Q: The target is a deoxynucleoside kinase from a Chloroflexota bacterium.

Target sequence: MTSQNDFRNICIVGNIASGKSTLTQLLAQEIPDSIAVLESFERNPFLALYFQDPPRWAFTNAVRYFYDYVRVFTEQTASHAHKHHFIDAGAATNRYVYGRHMFQKGLVTPEEYAFYDILCDLIERALEYPQPDAFIFIQASPQACYERMRARAWGYQREIPLEYLDGLRGYFDAYQAMLKAAHVPLLQLDGDAITFTTPEGRACALQAVRAFLGET

Starting binder sequence: MSKKKKKKKKIKKKLKKKLRKVIKKLLDMLESFDDVDPKDISEEIVENFLKKLMKLYKEIIKLAEEEKKI

This is the structural model for those sequences.
Amino acid sequence: MTSQNDFRNICIVGNIASGKSTLTQLLAQEIPDSIAVLESFERNPFLALYFQDPPRWAFTNAVRYFYDYVRVFTEQTASHAHKHHFIDAGAATNRYVYGRHMFQKGLVTPEEYAFYDILCDLIERALEYPQPDAFIFIQASPQACYERMRARAWGYQREIPLEYLDGLRGYFDAYQAMLKAAHVPLLQLDGDAITFTTPEGRACALQAVRAFLGET
Amino acid sequence: MSKKKKKKKKIKKKLKKKLRKVIKKLLDMLESFDDVDPKDISEEIVENFLKKLMKLYKEIIKLAEEEKKI
């Protein structure tokens, strides 16, 4: 089967616990000549520190998290050319969702935020990071994300309040609107209606993604 | 090409190289915490790390501003 859309780098975007990683892995398993590029933040000590003391750690965590996305992409795609890379969140999500959220919450000064923005550009240049070709947004309510997160999470993730998820939802919506205004290829999936762990939800998601890629 | 244009081009190339090196230094420093449990990080270690980090930030800002002027 030959795809009619030549989207190489496809970011899977959604709020915490929206099903991003599950969908990313599903797509890599089912779409020919593709690979999953998964988040790798387990080795980032600043993420847990950020949730304990956000003003102290917001800037450092933001820079490290952005770098981790760039590094993980480079490492996981270096050995073999694939037609499609399905990227769990990606560096742009860190920059345009989490970065904007931390600034609007007053967790960094305007000078720090301006520097963060410069650093993102410089890291991308230094590591030759390519821009995403397309996006798949998982739209899930903050309440659904919260319930899913608390049902399976432990440690700092169980302490993330609903208000945090609701705040992030606004920035995911704004990022999506920005991409639409720029005419970036984008697919929306209803993360409240689609359960990626059921056969029916997986089939529904795959059908939508195959149509988006131009598969017949 | 005039002598002034050639000199600017050489300086800009040097600044880009320096900037890339300092960025790599920053990234290596961020990775130095990879195997550290947050519970085991003392306030002294945190303060020293953040101080060094701020020094690198200032150097990067300086180099980036110099690059833009050219």

A: All structures and binding outcomes here are computational predictions from a model of the interface, not measurements.

Q: In the binder's first helix Leu19 rests on target Leu122, and in its second Phe49 rests on target Phe46. What does L19A/F49L do?

A: It scores far below the starting design, which remains the parent. The model finds no reliable pose. Both changes shrink hydrophobic side chains, so lost packing is a plausible cause.

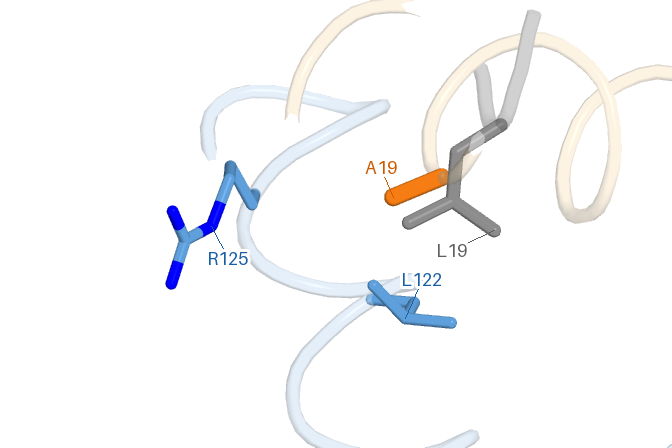
L19A near target Leu122 and Arg125, with the old side chain gray, the new one orange and target residues blue. Each close-up shows one of several predicted models, with close polar atoms joined by dashes; the discussion ignores those that don't recur across predictions.

Q: And F33M/D34N? Phe33 lies against target Pro45 and Phe46, while Asp34 touches target Arg43 and forms salt bridges with Arg64 and Arg71.

A: The calculation strongly disfavors it, and the binder's placement becomes uncertain. Asparagine resembles aspartate in shape but lacks the charge that suits those arginines, which may explain the drop.

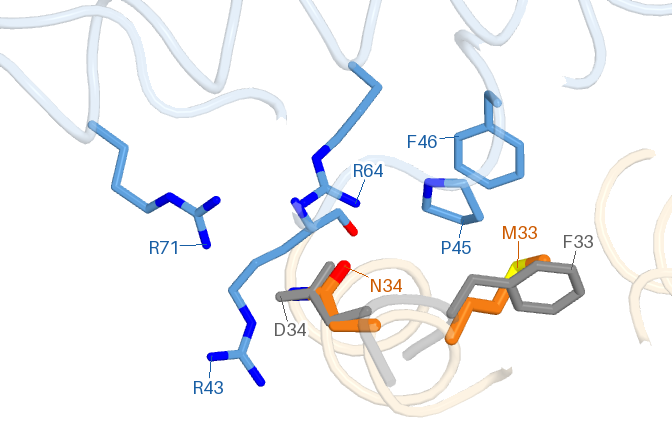
F33M/D34N laid onto the parent's pose, with target Arg43, Pro45, Phe46, Arg64 and Arg71.

Q: D35F/E43R replaces two acids: loop residue Asp35, paired with target Arg43, and Glu43 in the second helix, paired with target Arg56. How does it fare?

A: It ranks far lower, with no dependable pose. Neither salt bridge can survive, and a positive charge facing target Arg56 is likely to be repelled.

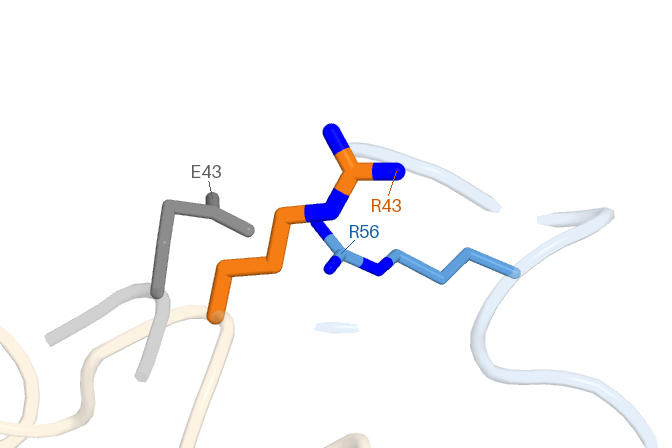
E43R laid onto the parent's pose, beside target Arg56.

Q: What about L19A/P38D? Leu19 contacts target Leu122, and Pro38, in the loop, contacts target Pro45 and Leu49.

A: This is a much poorer predicted binder that the model cannot place with confidence. Aspartate may suit that nonpolar patch badly, although L19A could also be responsible.

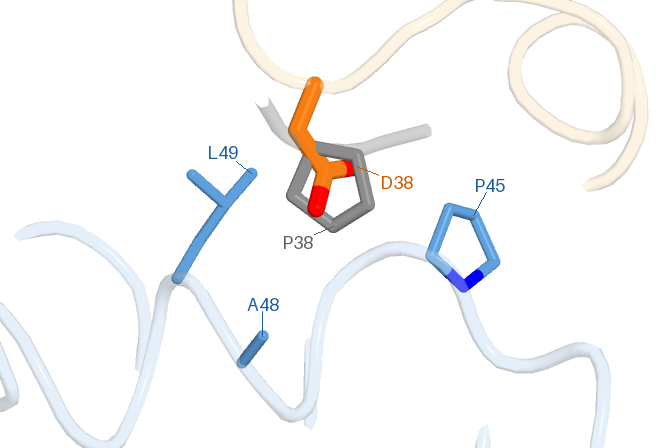
P38D with target Pro45, Ala48 and Leu49.

Q: Glu31 packs against and hydrogen-bonds to target Tyr67, and pairs with target Arg71. Tyr57 sits on target Phe59 and Phe115. What comes of E31T/Y57A?

A: It scores below the parent. Thr31 only grazes target Arg64 and Tyr67, and Ala57 keeps just Phe115. Binder Met54 and Lys58 gain contacts on that aromatic patch, while binder Arg20 loses target Ala126. The new packing apparently cannot make up for the losses.

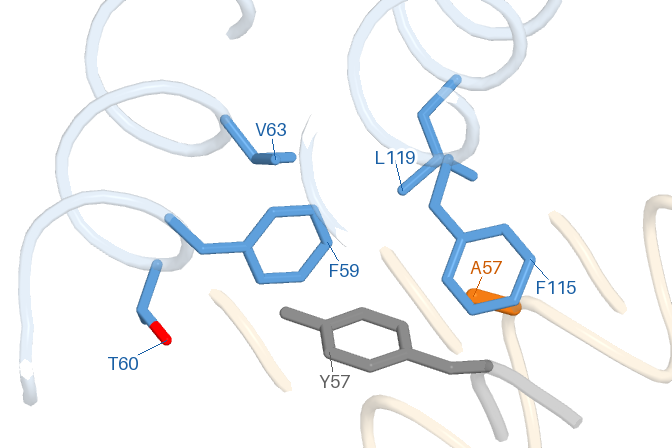
Y57A with target Phe59, Thr60, Val63, Phe115 and Leu119.

Q: How does E31M/Y57L do, changing the same partners of target Tyr67 and the two phenylalanines?

A: It ranks far lower and yields no trustworthy pose. Methionine cannot reproduce glutamate's polar contacts, but threonine loses them too with less harm, so the size of this drop is unexplained.

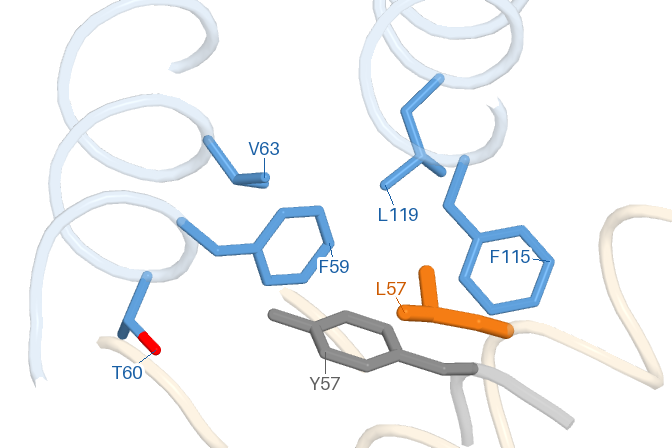
Y57L with target Phe59, Thr60, Val63, Phe115 and Leu119.

Q: Leu27 nestles among target Tyr67, Ile123 and Leu127, and Glu67, near the binder's end, pairs with target Arg125. What happens with L27A/E67R?

A: The calculation disfavors it. Ala27 reaches only target Tyr67, and binder Arg67 lies against the like-charged Arg125, though binder Leu19 gains target Ala126. An underfilled pocket and charge repulsion could both contribute.

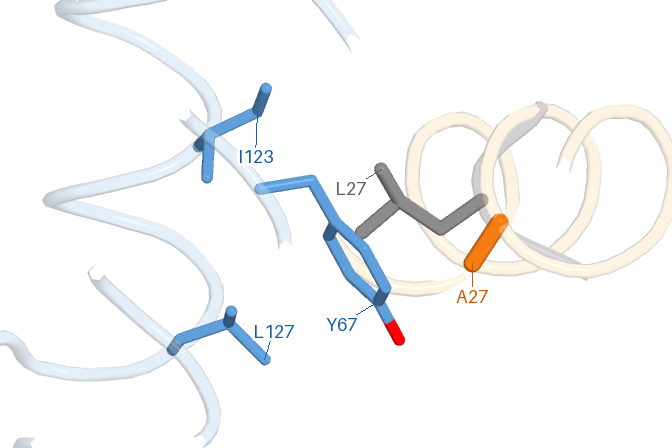
L27A with target Tyr67, Ile123 and Leu127.

Q: And V36F/A64W? Val36, in the loop, just brushes target Pro45, and Ala64, in the second helix, has no consistent contact.

A: It scores far below the parent, without a convincing pose. The old contacts explain little, but there may be no room for one or both large rings.

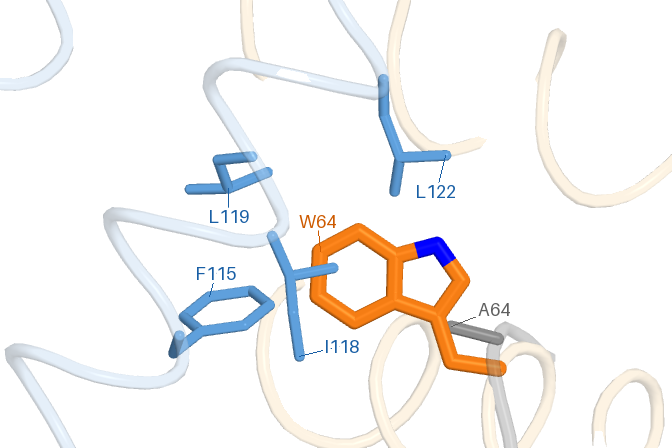
A64W laid onto the parent's pose, with target Phe115, Ile118, Leu119 and Leu122.

Q: Tyr57 covers target Phe59 and Phe115, and Ile60 covers target Phe115 and Leu119. Where does Y57H/I60A rank?

A: Far lower, and the model settles on no clear arrangement. Both changes reduce the nonpolar surface offered to target Phe115, which may leave this patch poorly covered.

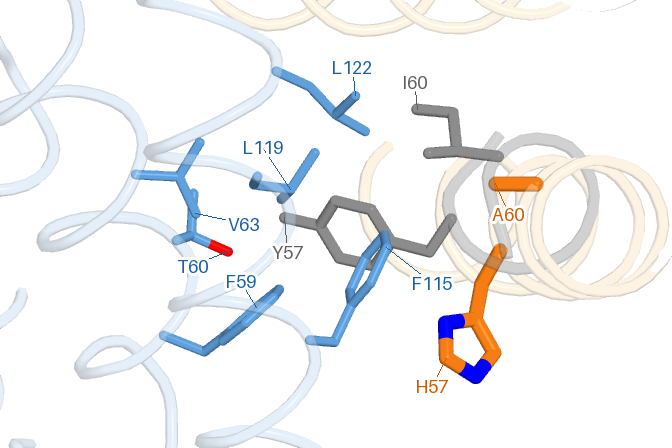
Y57H/I60A laid onto the parent's pose, with target Phe59, Thr60, Val63, Phe115, Leu119 and Leu122.

Q: What does L27F/L53R do? Leu27 contacts target Tyr67, Ile123 and Leu127, while Leu53, in the second helix, hardly reaches target Thr60.

A: It is a better predicted binder and becomes the parent. Phe27 keeps all three contacts, and Arg53 lies along target Phe59 and hydrogen-bonds to Thr60. Binder Leu30 and Tyr57 gain target Tyr67 and Leu119 respectively, while Glu31 loses its bridge to target Arg71 and Arg20 its packing on target Ala126. A fuller pocket and arginine's long reach may both help, but their shares cannot be separated.

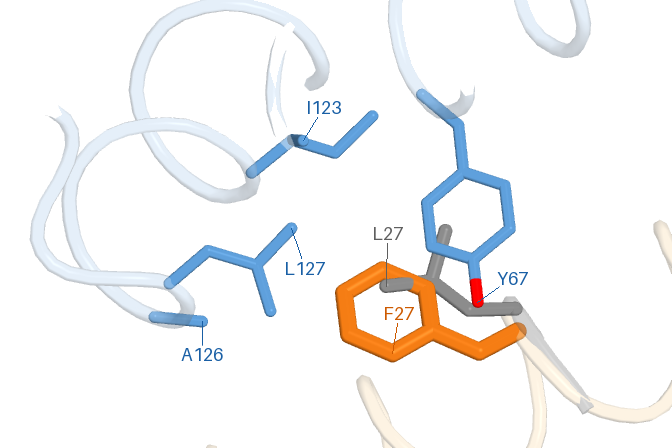
L27F with target Tyr67, Ile123, Ala126 and Leu127.

Q: In this parent, Glu31 packs against and hydrogen-bonds to target Tyr67, and Asp34 pairs with target Arg64. What about E31D/D34Y?

A: It is strongly disfavored by the calculation. The shorter Asp31 keeps the hydrogen bond but not the packing, and Tyr34 leans on target Arg43 with no salt bridge. As with D34N, the missing charge is a likely cause.

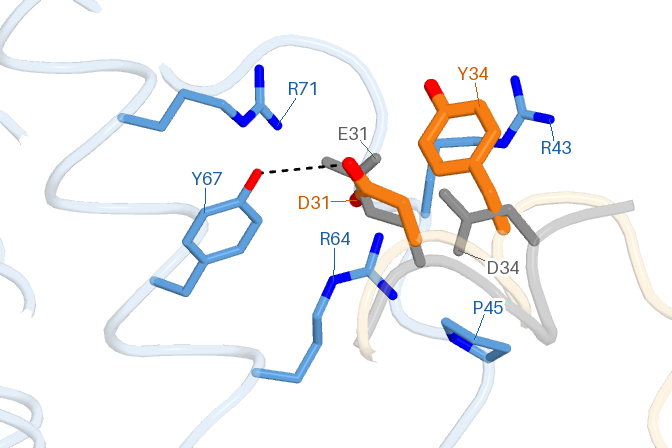
E31D/D34Y with target Arg43, Pro45, Arg64, Tyr67 and Arg71.

Q: And D34V/F49Y? Asp34 bridges to target Arg64, and Phe49 now touches target Phe46, Trp57 and Thr60.

A: It scores far below the parent. Val34 merely skims target Pro45 and Arg64. Tyr49 gains a hydrogen bond to target Thr60 but loses Phe46, and binder Phe27 and Leu30 shed contacts too. Removing the acid at 34 again accompanies a large drop, though never as a lone change.

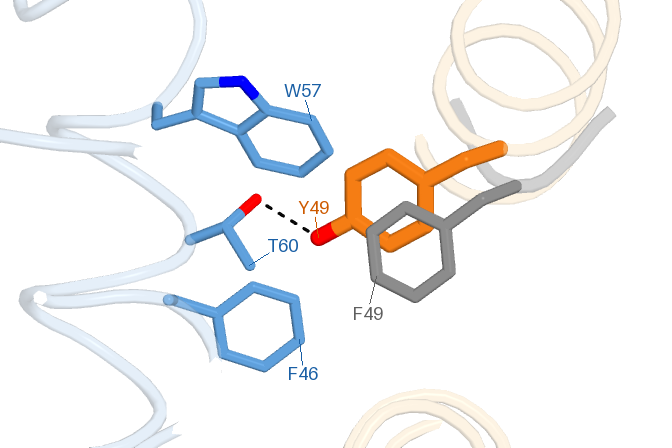
F49Y with target Phe46, Trp57 and Thr60.

Q: Phe27 sits among target Tyr67, Ile123 and Leu127, with Glu31 also holding Tyr67. How does F27W/E31L fare?

A: It is a much poorer predicted binder. Trp27 touches target Tyr67 and Arg71 but leaves Ile123 and Leu127, and Leu31 makes no lasting contact. Binder Lys16 and Arg20 gain salt bridges to target Glu128, without rescuing it. Tryptophan may be too large for the pocket, and the hydrogen bond at 31 is gone as well.

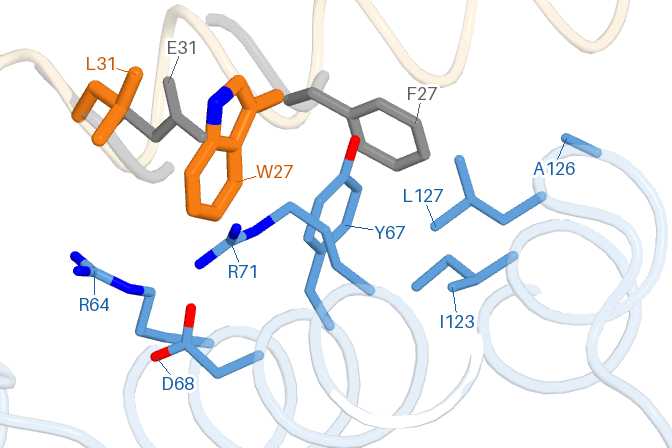
F27W/E31L with target Arg64, Tyr67, Asp68, Arg71, Ile123, Ala126 and Leu127.

Q: What comes of F33M/Y57R? Phe33 contacts target Pro45, Phe46 and Leu49, and Tyr57 contacts target Phe59, Phe115 and Leu119.

A: It ranks higher, so both changes join the parent. Met33 keeps target Pro45 and Phe46, and Arg57 keeps only Phe115, while binder Leu50 gains target Trp57 and binder Ile60 gains Phe115. The changed residues touch less, so their own contacts do not explain the gain, but flexible side chains may let their neighbors settle closer. Since Met33 is tolerated here, D34N looks the likelier cause of the F33M/D34N result.

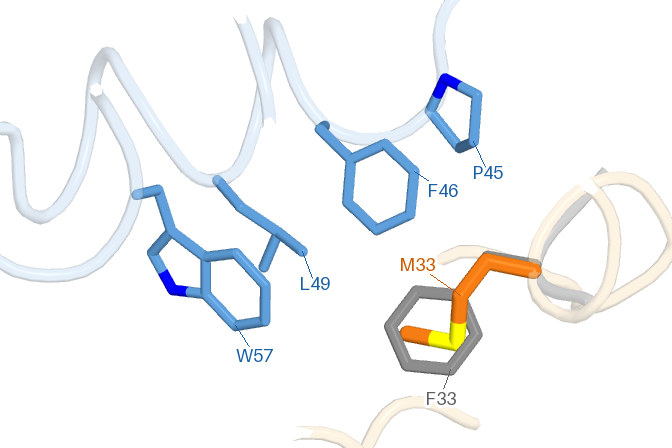
F33M with target Pro45, Phe46, Leu49 and Trp57.

Q: And R20K/N48D, one change in each helix, where neither old residue has a stable target contact?

A: It scores about level with the parent, which is kept. Neither new residue engages the target, though binder Ile23 picks up target Ala126. These positions seem to matter little.

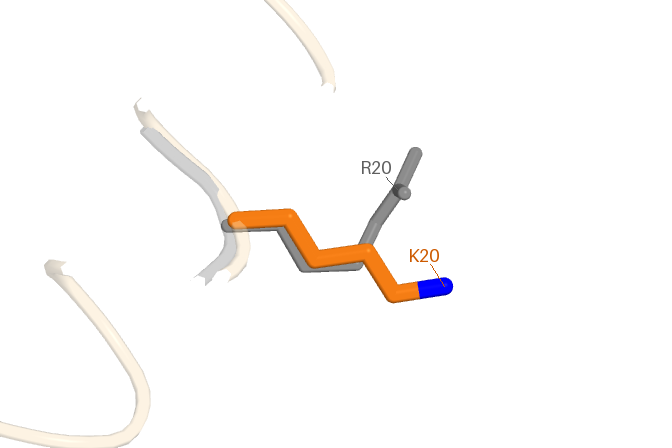
R20K, with no target residue near enough to be drawn.

Q: Val46 rests on target Trp57, and Arg53 holds target Phe59 and Thr60. What does V46A/R53S do?

A: The variant ranks lower. Ala46 still touches target Trp57, but Ser53 loses both partners. Binder Glu47 gains a bridge to target Arg56, Leu30 trades target Val63 and Tyr67 for Phe46, and Met33 loses target Pro45. Serine is probably too short to do arginine's job, though the smaller Ala46 may also cost something.

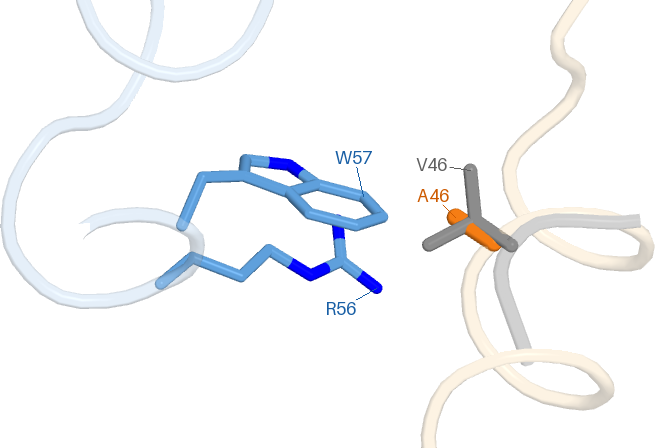
V46A with target Arg56 and Trp57.

Q: What about L15Y/R57M? Leu15, in the first helix, has no steady partner, and Arg57 lies on target Phe115.

A: The calculation rates it about the same, and the parent stays. Tyr15 grazes target Leu122 and Arg125, and Met57 keeps Phe115. Binder Leu19 and Arg20 gain contacts while Leu30 and Met33 lose some. Position 57 seems to need no charge, so a long, flexible side chain may be enough.

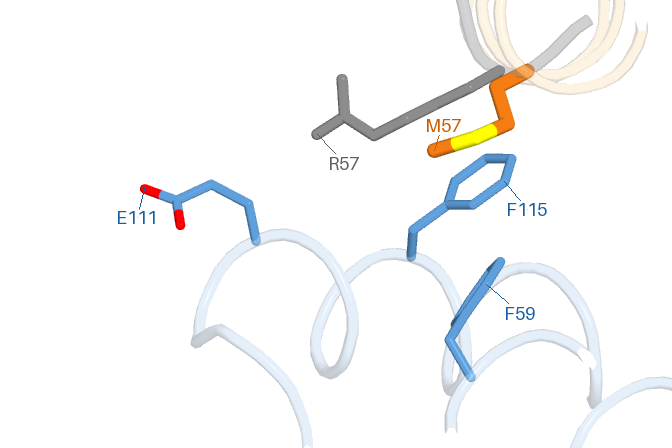
R57M with target Phe59, Glu111 and Phe115.

Q: Which design is best overall?

A: The one carrying L27F/F33M/L53R/Y57R, which scores far above the start and has a confidently predicted interface.

Its sequence: MSKKKKKKKKIKKKLKKKLRKVIKKLFDMLESMDDVDPKDISEEIVENFLKKRMKLRKEIIKLAEEEKKI

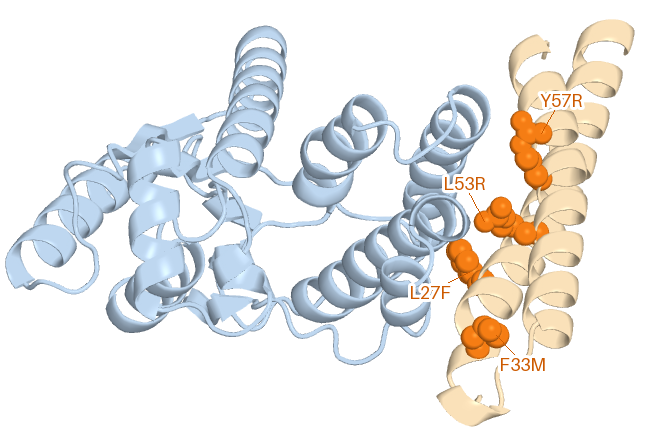
The whole final complex, with the target pale blue, the binder pale orange and side chains that differ from the start as orange spheres.

Q: What does this target want from a binder?

A: The predictions favor two helices covering a largely hydrophobic surface, with acids placed against the target's arginines. Because the changes come in pairs, each position's preference is an inference.

In the binder's first helix, Ile23 and Leu26 cover target Leu122 and Leu119. Phe27 meets target Tyr67, Ala126 and Leu127, Leu30 meets Val63, Arg64 and Tyr67, and Met33 meets Pro45 and Phe46. Glutamate is favored at 31, for target Tyr67, and aspartate at 34, for target Arg64.

In the second helix, nonpolar Val46, Phe49 and Leu50 gather on target Trp57, and Ile60 and Ile61 on target Phe115. Position 53 appears to want a long hydrogen-bonding side chain reaching target Phe59 and Thr60, and 57 accepts arginine or methionine. Glu43 and Glu67 pair with target Arg56 and Arg125.

The predictions argue against replacing the acids at 31 and 34, facing target arginines with positive charges, trimming 19, 27 or 60 to alanine, and adding bulk such as tryptophan at 27 or the paired rings at 36 and 64.